User: How does a binder grip a site where greasy loop residues sit among lysines and acidic groups, so that covering the hydrocarbon also means accommodating the charges? The target is an ATPase AAA-type core domain-containing protein from Geminigeraceae, possibly a single domain of it.

Target sequence: MGWLTHVYEVEATMKGSREEVADAIREIIKSTKHYALMDNADSLFKRPGDKHDIKHAYLNSVVDPNALLVVGTCTSPLMKFVDDIAFTVISSGDGVTVKGLSVSRIGEGDMFKNKKNIETVLKLLSQKNEMYKASSKKVIRS

Starting 75-residue minibinder: GLLERLESLMEKLEDLQMKKDDDDFVEVRFFMVPDPDAGDGESGYKMVAAYDREPDEEIKELIDEILEVVKEIQQ

Backbone model:
């Protein structure tokens, strides 16, 4: 049921190198209002587990030792709601596969906020360089 | 049916949310909470909404309608 969700996960393919795309995503999260980078993914994984734990969702979906990982948050304008976000980038053919994951810390229904969190980054990525426009995109969870 | 109506309302809300700039976005979260006023034969839970900022009239009316449909489904 699409309205009782607290997670959004997408997989997209695009041109570029693993390092270039991960750096672009990192720069977008660092420079975009309401987003913030986490300096160390370990802080995300050291947080006590809760009902909407991104660590649990991440381990079920995006575990690849060869992926570059970008982790951050998207926080509501009044700091009332926090979503955790993660992107992984792995070389795939002559381009990359990017997985994006966004998870609400609280609430049973996010009214498409986790979708907006990820799609905003993907939109900005394609605007930064046309080669980063997704050649395919598949919603894994919503 | 009620489920079809709920799905339609959710799609309309998605459309409104995707059009907004970050500064105009009204972030809404739904919760299922215990309903102390539930009678025999009723669900012991009700859905409530929490907002990051006060919703405009269009968003508020849509959310109220969604909550009413959910209440009808629970009956």
């Amino acid at each position: 049921m699409g309205w009782l969700t607290h997670v959004y996960e997408v997989e997209a393919t695009m041109k570029g190198s693993r390092e270039e795309v991960a750096d672009a995503i990192r720069e977008i999260i660092k420079s975009t209002k309401h987003y913030a980078l986490m300096d160390n993914a370990d802080s995300l994984f050291k947080r006590p587990g809760d009902k909407h734990d991104i660590k649990h969702a991440y381990l079920n979906s995006v575990v690849d030792p060869n992926a570059l990982l970008v982790v951050g948050t998207c926080t509501s304008p009044l700091m009332k709601f926090v979503d955790d976000i993660a992107f992984t980038v792995i070389s795939s053919g002559d381009g990359v596969t990017v997985k994006g994951l966004s998870v609400s810390r609280i609430g049973e229904g996010d009214m498409f906020k986790n979708k907006k969190n990820i799609e905003t980054v993907l939109k900005l990525l394609s605007q930064k360089n046309e080669m980063y426009k997704a050649s395919s995109k598949k919603v894994i969870r919503s | 049916g009620l489920l079809e109506r709920l799905e339609s309302l959710m799609e309309k809300l998605e459309d409104l949310q995707m059009k907004k700039d970050d500064d105009d976005f009204v972030e809404v979260r739904f919760f299922m909470v215990p309903d102390p006023d539930a009678g025999d034969g009723e669900s012991g839970y009700k859905m409530v909404a929490a907002y990051d900022r006060e919703p405009d009239e269009e968003i508020k009316e849509l959310i109220d309608e969604i909550l009413e449909v959910v209440k009808e489904i629970q009956q």

Advisor: The binder sets a helix against target W3, M111 and F112, hydrogen-bonds a strand to the backbone of target E108 and G109, and offers acidic side chains to the lysines. All structures and binding outcomes here are computer predictions, not measurements. Each mutant is compared with the reference, the best design so far.

User: What happens with M47->D plus D52->N? Binder strand residue M47 rests on target W3 and L4, while loop residue D52 hydrogen-bonds to target S76 and the L78 backbone.

Advisor: Computed binding goes down sharply, leaving no reliable pose. A charge beside hydrophobic residues may be costly, as may altering the loop's hydrogen bonding, but the two effects cannot be separated.

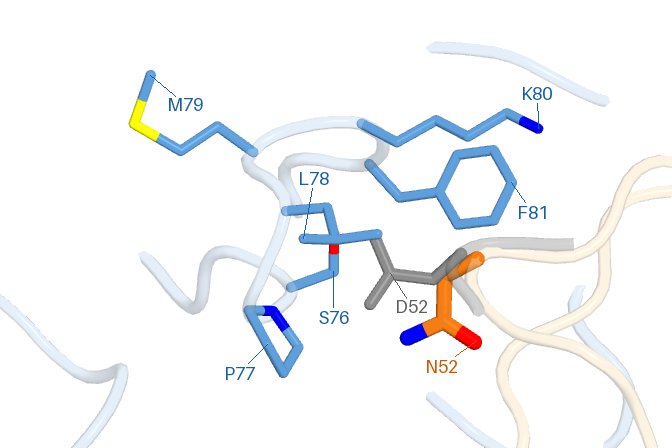
D52->N beside target S76, L78, K80 and F81, with the old side chain gray, the new one orange and target residues blue. Throughout, dashed lines are the polar contacts of just the one model drawn; the text goes by what most predictions agree on, which may be fewer bonds.

User: And F31->Y, where the binder's first strand lies against target I106 and G107?

Advisor: The modelled interaction gets much weaker, and the binder's placement becomes uncertain. Tyrosine adds only a hydroxyl, which perhaps finds neither room nor a partner.

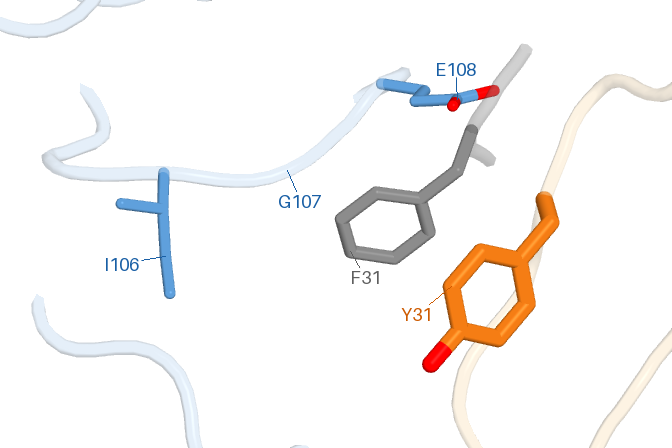
F31->Y with target I106, G107 and E108.

User: On that strand, R29 forms a salt bridge with target D83, hydrogen-bonds to S104 and touches F81 and D110. What does R29->Y do?

Advisor: It sends computed binding far down, with no trustworthy complex. Tyrosine cannot supply the positive charge that target D83 probably needs opposite it.

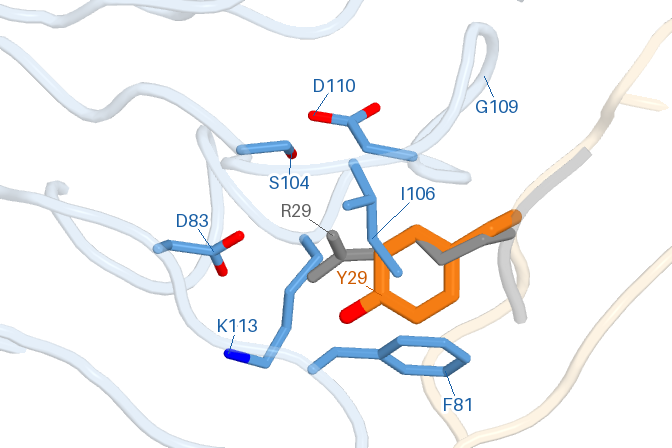
R29->Y among target F81, D83, S104 and D110.

User: Suppose E14->R accompanies E27->G. Binder helix residue E14 touches target F112 and pairs with K115; loop residue E27 pairs with target K113, touches S76 and F81, and sits near D83.

Advisor: The modelled interaction gets far weaker, and no pose is dependable. Both salt bridges lose their acid, and arginine may repel target K115, though this pair cannot show which matters more.

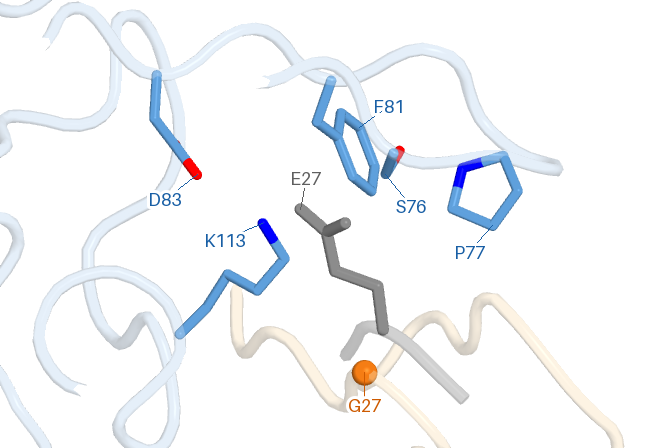
E27->G near target S76, F81, D83 and K113.

User: What about M10->W with R29->F? In the binder's first helix, M10 nestles against target W3, M111 and F112, while R29 is the partner of target D83.

Advisor: Computed binding goes down steeply, without a credible pose. Tryptophan may be too bulky, but the tyrosine mutant suggests that losing binder R29 could be enough.

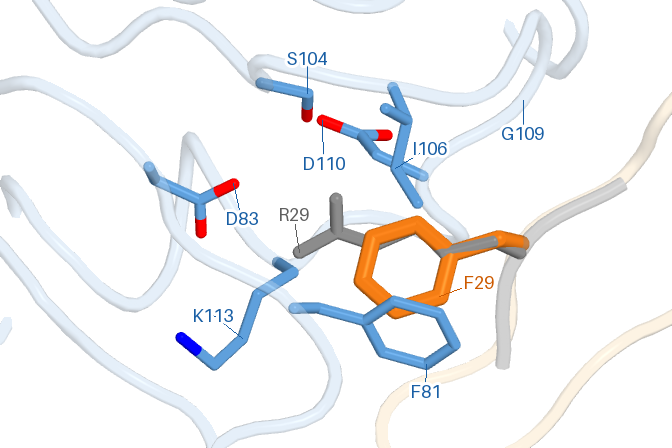
R29->F with target F81, D83, S104 and D110.

User: Take D52->Q with R53->W in the binder loop. Besides its hydrogen bonds, D52 contacts target K80 and F81; R53 only grazes target P77 and L78.

Advisor: The modelled interaction gets weaker. Binder Q52 keeps the hydrogen bonds and adds one to the target M79 backbone, but stops packing against L78, K80 and F81. Binder W53 meets target P77. Despite some new contacts elsewhere, the longer glutamine may fit this loop less snugly.

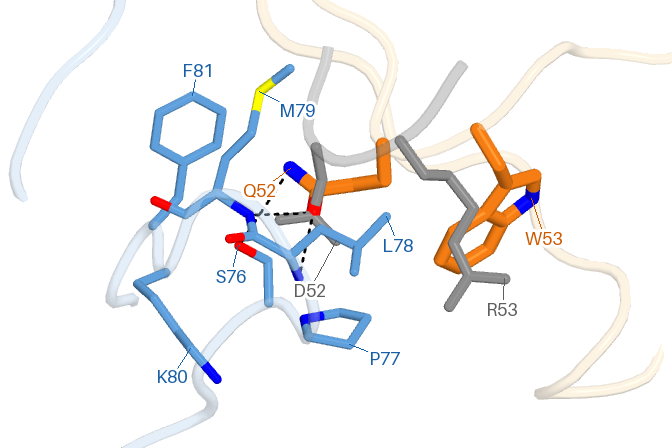
D52->Q and R53->W along target S76 through F81.

User: How does E14->G fare, at the binder helix position facing target F112 and K115?

Advisor: Computed binding goes down a long way, and the docking is unresolved. Glycine offers neither packing nor charge, and it may also loosen the helix.

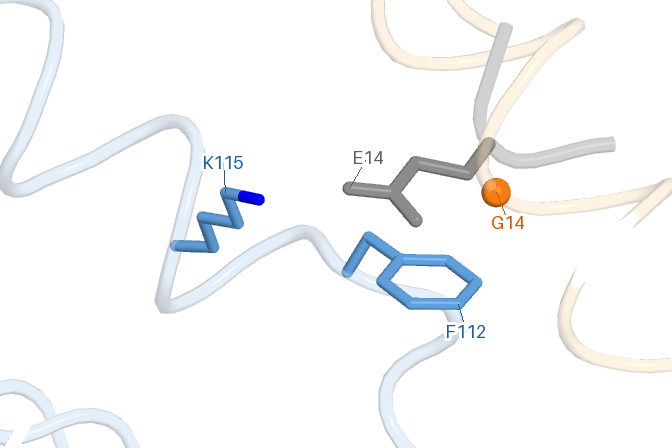
E14->G beside target F112 and K115.

User: And Q17->L with D22->E? Binder helix residue Q17 brushes target M111 and K116, and loop residue D22 forms a salt bridge with that lysine.

Advisor: Together they make the modelled interaction much weaker, with no reliable contacts to inspect. Charge is conserved, so the acid's longer reach or the loss of a polar amide could be responsible.

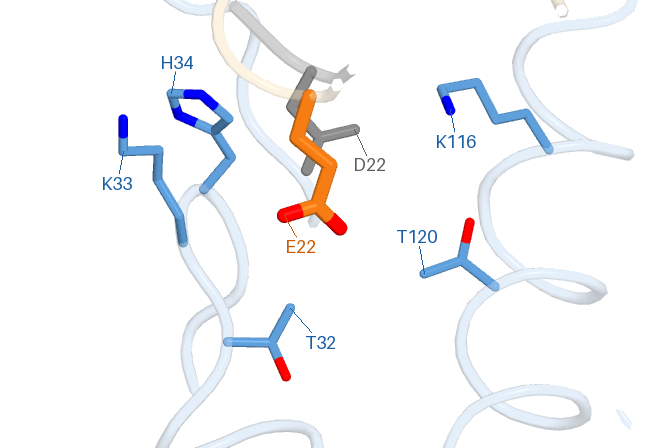
D22->E near target K33, K116 and T120.

User: Binder loop residue F25 lies against target K113 and K116. What follows from F25->Y?

Advisor: Computed binding goes down heavily, and no clear pose emerges. Lysine's hydrocarbon stem can support a phenyl ring, but the original contacts do not explain why an added hydroxyl costs so much.

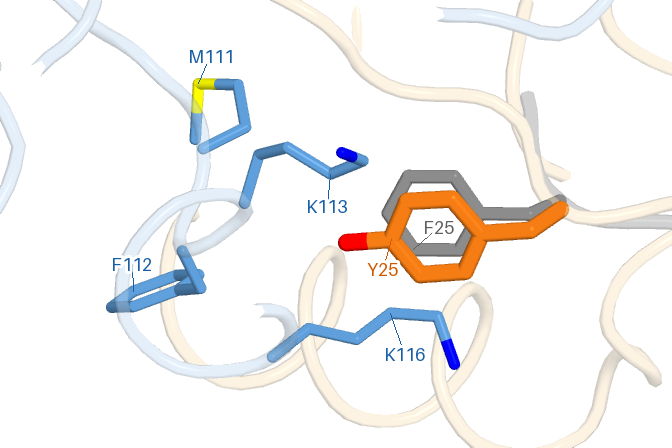
F25->Y with target M111, F112, K113 and K116.

User: What does D52->Q do alone, where the binder meets target S76, L78, K80 and F81?

Advisor: The modelled interaction gets far weaker, with no settled placement. The drop is smaller with R53->W present, so that tryptophan seems to compensate partly, perhaps through target P77.

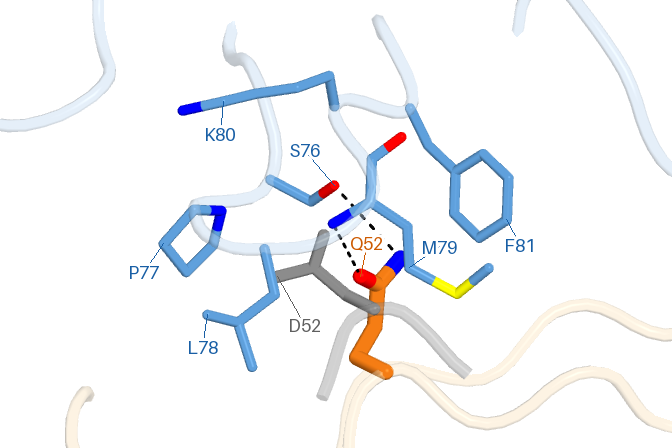
D52->Q beside target S76, L78, K80 and F81.

User: E27->K reverses a binder charge that lies near both target K113 and D83. Which way does it go?

Advisor: Down goes computed binding, by a wide margin, and the pose is uncertain. Lysine could in principle pair with target D83, but replacing attraction to K113 with repulsion probably outweighs that.

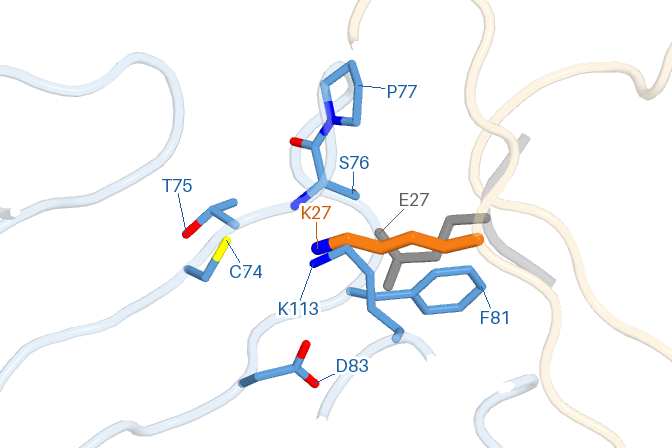
E27->K among target S76, F81, D83 and K113.

User: Consider D40->P in a binder loop and E65->Q in its second helix. Neither original residue keeps steady contact with the target.

Advisor: The modelled interaction gets much stronger, and this mutant becomes the reference. The new residues make no steady contact either, but binder L13 now reaches target F112, binder M18 meets target E119, and binder R29 lies against target K113. Proline may stiffen the loop, or removing negative charge may help the fold settle. The contacts give no direct explanation, and neither mutation can take the credit alone.

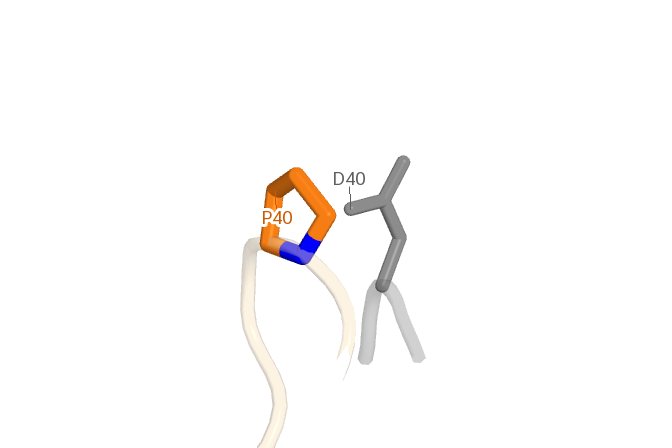
D40->P, with no target residue close enough to draw.

User: On that background, what about E27->D? The binder's glutamate pairs with target K113, touches S76 and F81, and lies close to D83.

Advisor: Computed binding goes up, so the mutation joins D40->P and E65->Q in the reference. Binder D27 touches only target K113, without the salt bridge, and binder I63 loses contact with target M111. The shorter acid plausibly escapes repulsion from target D83 while keeping negative charge where binder R29 and target K113 approach each other.

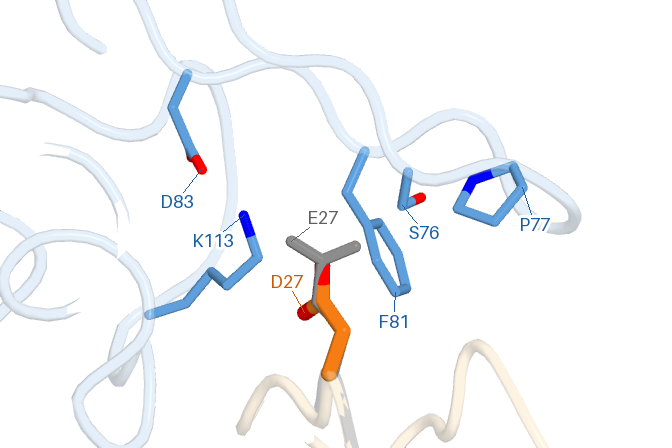
E27->D with target S76, F81, D83 and K113.

User: A50, on the binder's second strand, just skims target F81. What does A50->G change?

Advisor: Computed binding holds about level, and the reference keeps alanine. Glycine still skims target F81, while contacts from binder F31 to target F81 and binder D52 to target M79 disappear. The methyl group seems to contribute little.

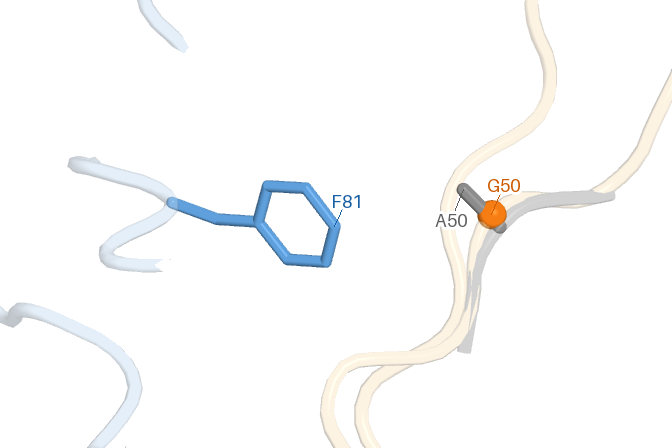
A50->G beside target F81.

User: And R29->Q? The binder's arginine bonds to target D83 and S104 and rests against F81, D110 and K113.

Advisor: A far weaker modelled interaction results, with no convincing pose. Glutamine can hydrogen-bond but is shorter and neutral. Alongside the aromatic replacements, this suggests that arginine's charge and reach matter.

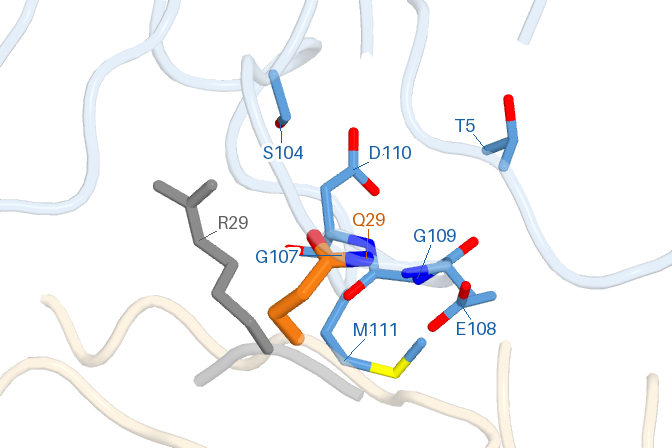
R29->Q near target S104, G109 and D110.

User: What about D27->G, where the binder's aspartate touches only target K113?

Advisor: Computed binding goes down greatly, so aspartate stays. Glycine makes no steady contact. Binder R29 leaves target K113 and gains contacts with G107 and the I106 backbone, while binder D52 loses its packing against target L78. The aspartate may help position its neighbors through charge or backbone restraint.

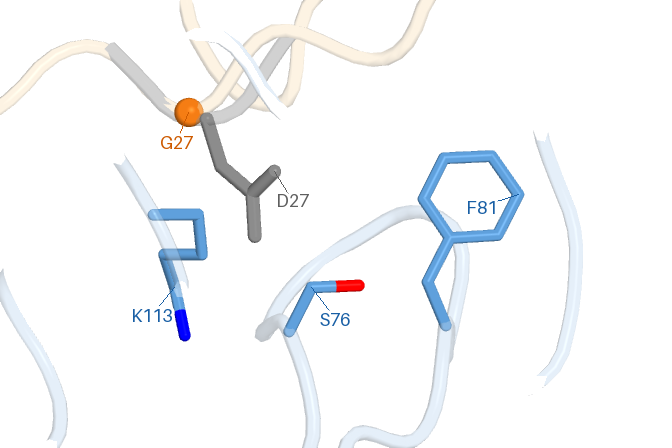
D27->G with target S76, F81 and K113.

User: Which design comes out best overall?

Advisor: The one carrying E27->D, D40->P and E65->Q, which has a confidently predicted interface and a much stronger modelled interaction than the start.

Its sequence: GLLERLESLMEKLEDLQMKKDDDDFVDVRFFMVPDPDAGPGESGYKMVAAYDREPDEEIKELIDQILEVVKEIQQ

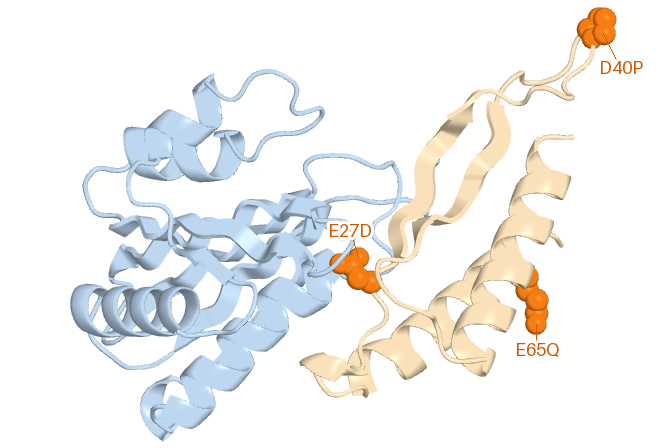
The whole final complex, with the target pale blue, the binder pale orange and the side chains changed by E27->D, D40->P and E65->Q as orange spheres.

User: So what does this target want from a binder?

Advisor: The predictions favor arginine at binder position 29, facing target D83 and S104, with a short acid at 27 beside target K113. They also favor binder E14 against target F112 and K115, aspartate at 52 for the target loop around L78, and phenylalanine at binder positions 25 and 31.

Binder L6, M10, L13, V28, F30, M47 and V70 cover the hydrophobic surface of target W3, L4, M111 and F112. Binder F30 also pairs with the target backbone, and D22 and D23 meet target lysines, though none of these positions is tested alone. Away from the interface, binder P40 and Q65 are favored as a pair.

The predictions argue against a neutral residue at binder position 29, glycine at 14 or 27, lysine at 27, glutamine at 52, and tyrosine at 25 or 31. On this surface, even one hydroxyl or methylene can shift computed binding.